The target is the bacterial small ribosomal subunit protein bS20: MANIKSAKKRINQTNRRSEINKSRRSQIRSGIKNLHSLILNKKKEESRKKFLSIESALSKAVSKGIFKKNTASRVISRLSGKLKKISQ

The starting antibody Fv, numbered sequentially along each chain, is: VH: EVQLVESGGGVVQPGRSLRLSCAASGFIFTVRDMHWVRQAPGKGLEWVAVIGGGGKNKYYADSVKGRFTISRDNSKSTLYLQMNNLRAEDTAVYYCARNFIPSLGKPRNFLYDFEYWGQGTLVTVSS VL: QSVLTQPPSVSAAPGQKVTISCSGSSSNIGIDLVSWYQQLPGTAPKLLIYDNKWRPSGIPDRFSGSKSGTSATLGITGLQTGDEADYYCGTSQRSSNPGVFGGGTKLTVL

A model of the two together, with the target as the first chain:
């Protein structure tokens, strides 16, 4: 009885954490898609604001172990390169 | 939320040393150039130093070359300023600051549009 | 003395408009992007304008920036007593010593 209850608790916690992490990855992916659209439409300040939001979300995801630091760094570097190309 | 918090300021005698720290959070520290900017009492802003994300590329204002060393510990998200042979003219509030866009891997491409600033830490060099 | 020259002080009444100039050279403002900072008494500087004319989110549109030749201008309309501060221009430089700030301008709202 105690072993079964402990196992159910561990399984439920793992499932909840998996769904939270999936949601965070999906939010980051969706934000990047939004940023590409803003950049395409030359929305300079909106793009700047969205980029900072994505970086904040990536920073949190790295601290939670959802993303590797090097992966997050490469994503940020690519996005910043595109952002710099928006003309004055 | 981006936060930059300076510490390590104080009163020291000329010729002595002091080390400043800046704790950073809310962004990917390792890809960001980090800066020190100072302001003497009643005076304007003076840029002091910059360090690139990887910790290798460093530049200094002429007024501090050879005396100050900028460094970072990316594992602790912390920026440092080692200040040696301090002079009275080094008396200032020292801010850490971050520009908007990370560098693109080119050493001469530091950007100086400081969107985020700490609250500063006061260094007083006095006999 | 600063490489970027600003008037030491300006003043105007609430509701009025002021401009703050920043004069440089072909080797800085002439080729660089200009930023503007507000420093309220006892606080850290705050970015008002980047890339000559753009406002970060949260900066009201009564603050404006422009650049012509080797000079830049910060405009403030609808002055409020809370705008009383020091204002600095700076360069967002790629090709010369990056630590170039103007000497600052004290705005007094009378």
């Amino acid at each position: 009885m105690a072993n079964i209850k402990s196992a159910k608790k561990r399984i439920n916690q793992t499932n909840r954490r998996s769904e939270i992490n999936k949601s965070r990855r999906s939010q980051i992916r969706s934000g990047i898609k939004n940023l590409h659209s803003l950049i395409l439409n030359k929305k300079k300040e909106e793009s700047r604001k969205k980029f900072l939001s994505i970086e904040s979300a990536l920073s949190k995801a790295v601290s939670k172990g959802i993303f590797k630091k090097n992966t997050a760094s490469r994503v940020i570097s690519r996005l910043s390169g595109k952002l710099k190309k928006i003309s004055q | 939320e981006v936060q930059l918090v300076e510490s390590g300021g104080g009163v020291v005698q000329p010729g002595r040393s002091l080390r400043l720290s800046c704790a950073a959070s809310g962004f990917i520290f390792t890809v960001r150039d980090m800066h020190w900017v100072r302001q003497a009492p009643g005076k304007g802003l003076e840029w002091v130093a910059v360090i690139g994300g990887g910790g290798k590329n460093k530049y200094y204002a002429d007024s501090v070359k050879g005396r100050f060393t900028i460094s970072r510990d990316n594992s602790k998200s912390t920026l440092y300023l080692q200040m040696n042979n301090l002079r009275a003219e080094d008396t200032a509030v020292y801010y850490c600051a971050r520009n908007f866009i990370p560098s693109l891997g080119k050493p001469r491409n530091f950007l100086y549009d400081f969107e985020y600033w700490g609250q500063g830490t006061l260094v007083t060099v006095s006999s | 003395q600063s490489v970027l020259t600003q008037p030491p002080s300006v003043s105007a009444a609430p509701g009025q408009k002021v401009t703050i100039s920043c004069s440089g050279s072909s080797s800085n403002i002439g080729i660089d992007l200009v930023s503007w900072y507000q420093q309220l008494p006892g606080t850290a500087p705050k970015l008002l304008i980047y890339d000559n004319k753009w406002r970060p989110s949260g900066i009201p549109d009564r603050f404006s920036g422009s650049k012509s030749g080797t000079s830049a201008t910060l405009g403030i309309t609808g002055l409020q007593t809370g705008d009383e501060a020091d204002y600095y221009c700076g360069t967002s430089q790629r090709s010369s010593n990056p630590g170039v700030f103007g000497g600052g301008t004290k705005l007094t709202v009378l």

All the structures and binding outcomes here are computed, and none is measured.

We begin with heavy G26N+V31L. Heavy G26 grazes target S56 and S59, while heavy V31 rests against target S73 and I76. The pair is predicted to weaken binding. Both new residues keep those partners, but heavy I28 loses target L58 and heavy L104 loses target K84. Extra bulk may shift the fit, though either edit could be responsible.

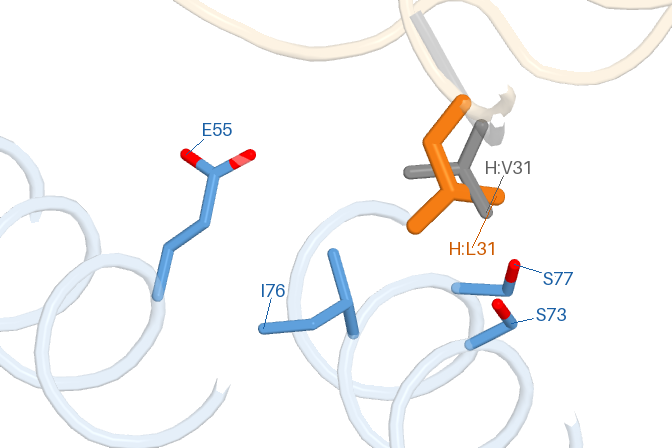
Heavy V31L beside target S73 and I76, with the old side chain gray, the new one orange and the target blue. The close-ups each come from a single predicted structure, whose polar contacts are dashed; the discussion ignores those that don't recur across predictions.

Next is light Y50E, at a framework tyrosine that hydrogen-bonds to target E45 and lies against target R48. The calculation strongly disfavors it. No reliable pose emerges, so we can only infer a cause: glutamate removes the ring and brings negative charge near target E45.

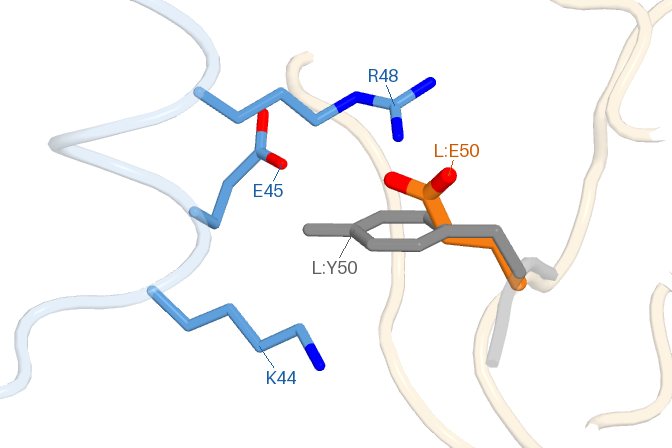
Light Y50E, laid onto the earlier design's pose, near target E45 and R48.

Now take heavy I28F + light W54L. Heavy I28 touches target E55, L58, S59 and I76, with a backbone hydrogen bond to E55; light W54 leans on target K44. This mutant is a much poorer predicted binder. The phenylalanine reaches target V62 and A72 but leaves E55. The leucine still meets target K44, although light D51 stops packing there. Either change in shape could be costly.

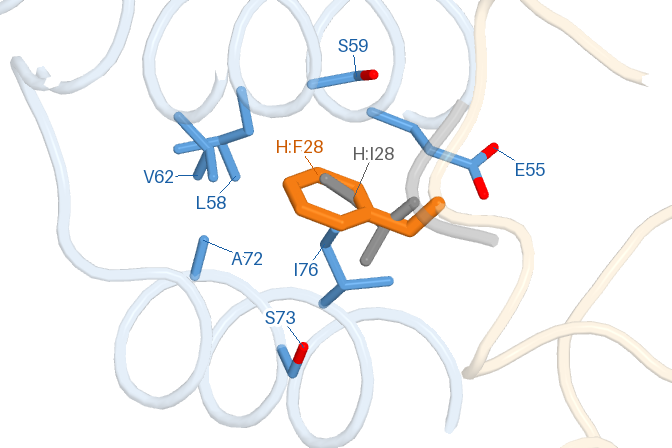
Heavy I28F among target E55, L58, V62 and I76.

Heavy L104P+N109Q alters the third heavy loop, where L104 packs against target K84 and N109 only brushes it. The mutant outperforms the baseline in silico, and both edits carry forward. Both positions draw back from target K84, while heavy I101 gains target F51. Proline may steady the loop, but the edits are never tested apart.

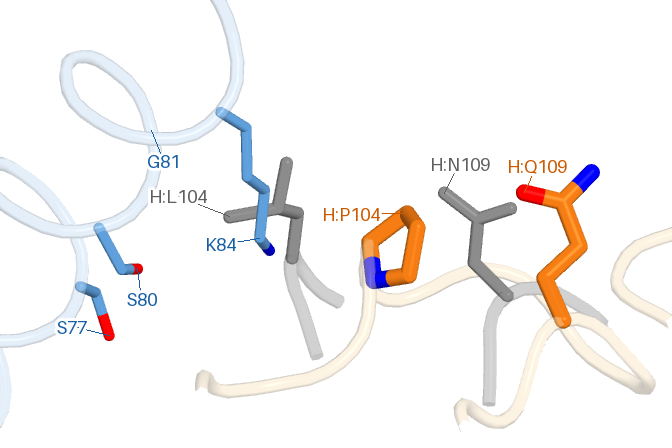
Heavy L104P+N109Q near target S80 and K84.

In heavy E115V + light Y50H, we replace a glutamate salt-bridged to target R48 and the tyrosine that meets target E45 and R48. Predicted binding is about unchanged, so the baseline stays. The valine finds no steady partner, while the histidine packs and hydrogen-bonds with both target residues. A polar ring may stand in for tyrosine, or the edits may offset each other.

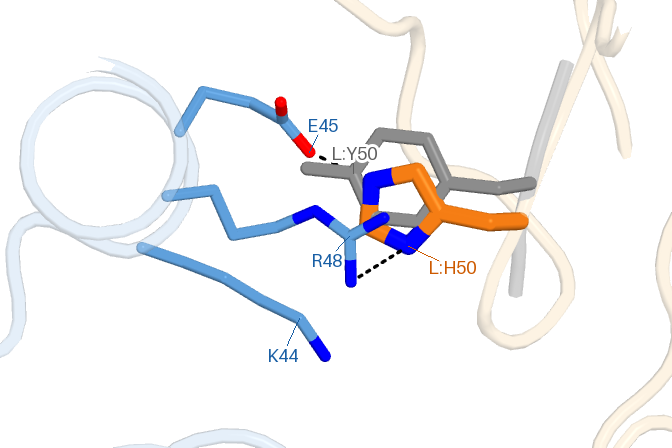
Light Y50H beside target E45 and R48.

Light P56L changes a proline that just skims target E45 and R48. It is predicted to impair binding. Yet the leucine packs against target R48, and light S57 gains packing with target E45. These contacts do not explain the loss; perhaps proline's rigidity matters more.

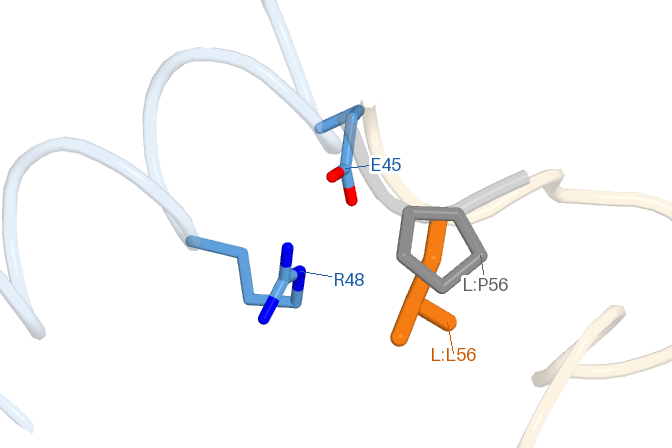
Light P56L near target E45 and R48.

Consider heavy G26T+I101Y. The glycine sits at the fringe by target S56 and S59, and the isoleucine contacts target F51 and K84. The mutant badly underperforms in silico. Threonine makes only glancing contact, and tyrosine trades target F51 for L83. Heavy P102 also loses target F51, while the light chain loses packing on target K44 and K49. The interface seems to shift, but we cannot say which edit drives it.

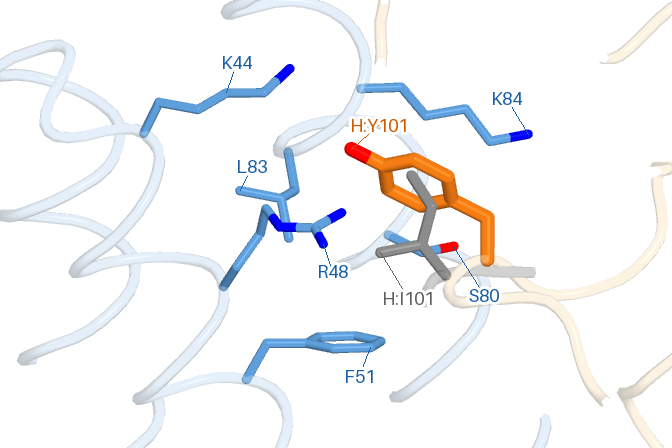
Heavy I101Y among target F51, L83 and K84.

Heavy V31L now comes alone, at a valine touching target S73 in this baseline. It is predicted to weaken binding sharply. Leucine adds target I76, while hydrogen bonds from heavy I28 to target E55 and heavy T30 to target S73 disappear. The longer side chain probably fits poorly against this helix.

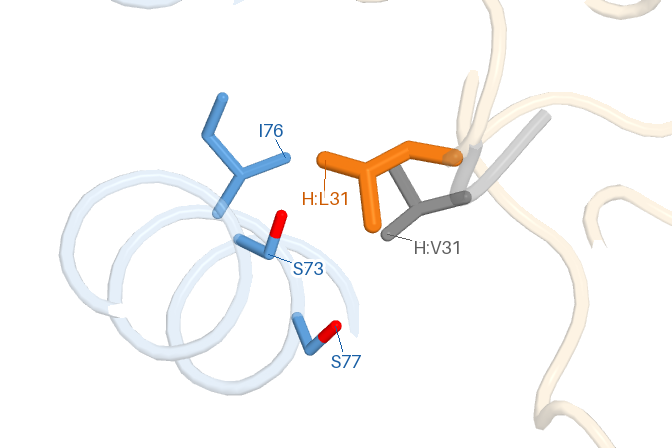
Heavy V31L beside target S73 and I76.

Heavy F27W enlarges a ring that rests on target E55, at a residue whose backbone hydrogen-bonds to target S59. The calculation finds little difference, and we keep the baseline. Tryptophan hardly reaches either partner, and heavy I28 trades target L58 for K69. The same heavy I28 and T30 hydrogen bonds vanish, so losing them need not be costly.

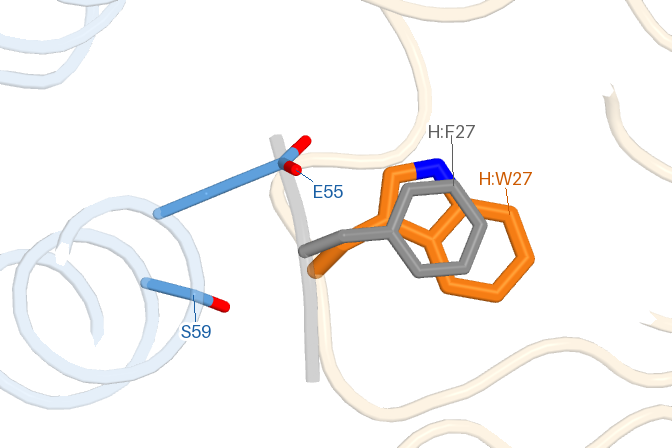
Heavy F27W near target E55 and S59.

Light Y50F removes just the hydroxyl that bonds to target E45, leaving the ring that meets target R48. The result is a far poorer predicted binder. Packing with R48 survives, but the hydrogen bond is gone, and some heavy-chain contacts slip too. Taken with glutamate and histidine, this suggests the position needs a ring that can donate a hydrogen bond.

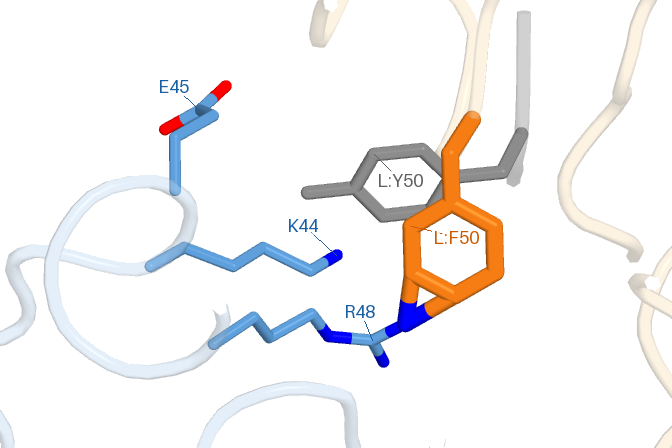
Light Y50F beside target E45 and R48.

With heavy E115L, we again edit the glutamate paired with target R48. This is predicted to improve binding, and it joins the baseline. Leucine gives up the salt bridge and packs against target L52, while heavy I28 and V31 gain target I76. A hydrophobic contact plausibly outweighs the charge pair, and the shorter valine had not reached L52.

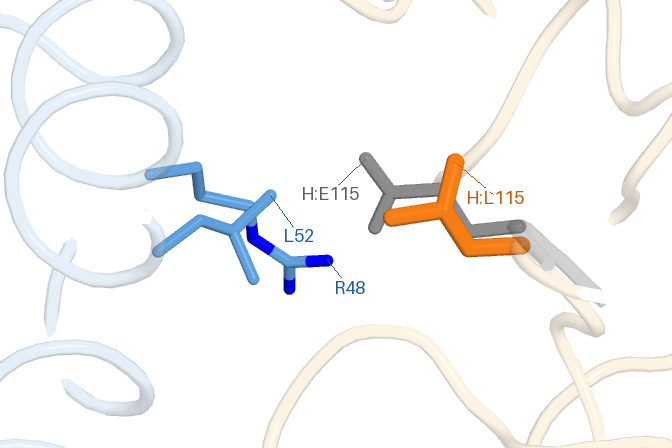
Heavy E115L near target R48 and L52.

Then comes heavy I101Y + light W54D. The isoleucine now touches target R48, F51, L83 and K84, and the tryptophan lies on target K44. The mutant roughly ties the baseline in silico and is set aside. Tyrosine keeps only target L83 and K84, with heavy F100 taking over F51. Aspartate forms a salt bridge to target K44, with no evident net gain.

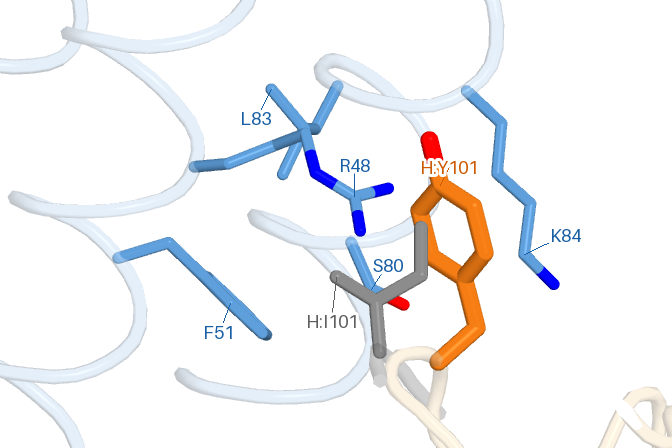
Heavy I101Y among target R48, F51, L83 and K84.

Heavy I101Y by itself replaces that same isoleucine, against those same target residues. Again predicted binding holds about level, and the edit is not kept. Heavy F100 once more covers target F51, perhaps compensating. So light W54D appears nearly neutral, and the earlier drop with heavy G26T may reflect that edit or the older baseline.

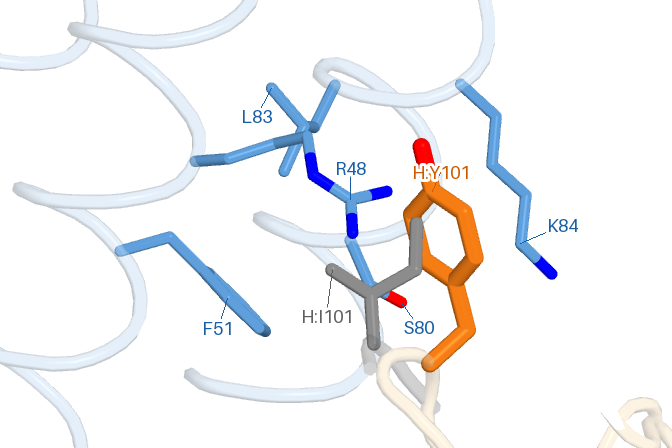
Heavy I101Y near target F51, L83 and K84.

Light I31S changes a residue with no steady target contact. The calculation favors it, and it enters the baseline. Serine does not contact the target either, but heavy P102 gains a backbone hydrogen bond to target K84. Any benefit is presumably indirect, perhaps through the way neighboring loops settle.

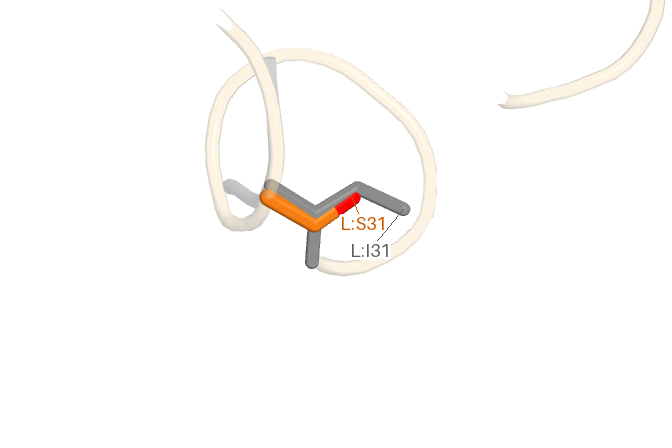
Light I31S, with no target residue close enough to draw.

Light D51V replaces an aspartate that forms salt bridges with target K44 and R48. It is predicted to impair binding severely. Valine merely packs against R48, and heavy I101 loses target F51 and K84. Negative charge likely matters between these basic side chains.

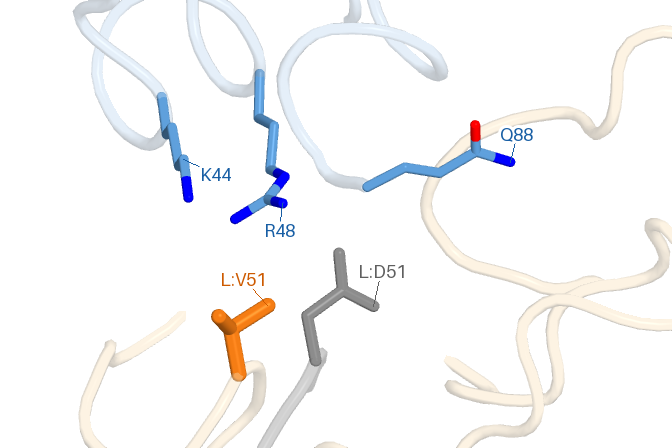
Light D51V near target K44 and R48.

Heavy V31P returns us to the valine against target S73 and I76. This mutant underperforms in silico. Proline keeps both partners, but heavy I28 moves from target K69 toward V62 and S73, and heavy I101 loses target F51 and K84. Proline may distort the loop; like leucine, it seems to fit less well than valine.

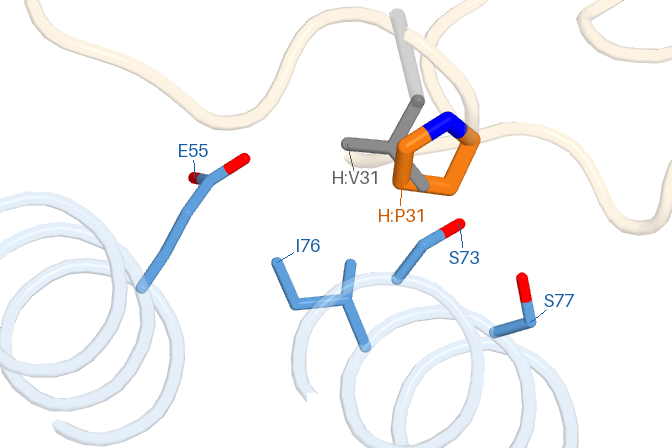
Heavy V31P beside target S73 and I76.

Heavy V31P + light P56S pairs that edit, at the valine on target S73 and I76, with one at the proline skimming target E45. The combination is a poorer predicted binder. Heavy I28 shifts as before, the serine has no steady partner, and light D51 loses packing with target K44. Heavy V31P alone could account for the decline.

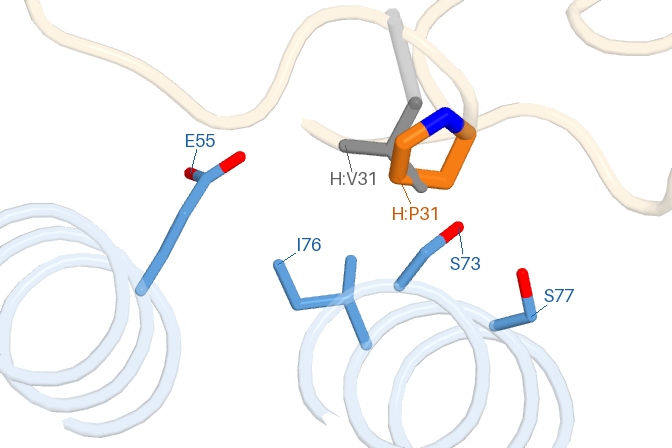
Heavy V31P near target S73 and I76.

The best design carries heavy L104P+N109Q+E115L and light I31S. It is a far better predicted binder than the start, with a confidently modelled interface: VH: EVQLVESGGGVVQPGRSLRLSCAASGFIFTVRDMHWVRQAPGKGLEWVAVIGGGGKNKYYADSVKGRFTISRDNSKSTLYLQMNNLRAEDTAVYYCARNFIPSPGKPRQFLYDFLYWGQGTLVTVSS VL: QSVLTQPPSVSAAPGQKVTISCSGSSSNIGSDLVSWYQQLPGTAPKLLIYDNKWRPSGIPDRFSGSKSGTSATLGITGLQTGDEADYYCGTSQRSSNPGVFGGGTKLTVL

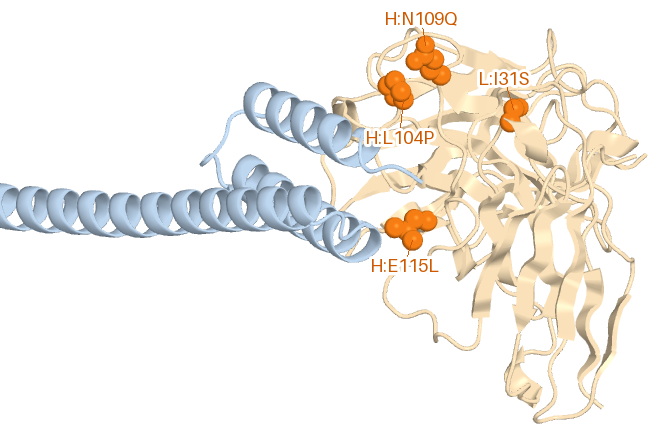
The whole final complex, with the target pale blue, the binder pale orange and the changed side chains as orange spheres.

So what does this target want? The predictions favor hydrophobic side chains along its helices: heavy I28 and a compact V31 around target I76, and heavy F100, I101 and P102 across target F51, L52 and L83. They prefer leucine to glutamate at heavy 115, near target L52. They also favor proline at heavy 104 together with glutamine at 109, and serine at light 31, all possibly acting through loop shape.

At the charged patches, the predictions favor an acid at light 51 for target K44 and R48, and a hydrogen-bonding ring at light 50 for target E45. Heavy R32 and R98 pair with target E55, and heavy D113 with target R48, although no mutant tests them. The calculations argue against leucine or proline at heavy 31, glutamate or phenylalanine at light 50, valine at light 51 and leucine at light 56. They also suggest caution with heavy G26 and I28, whose replacements are disfavored but appear only alongside other edits.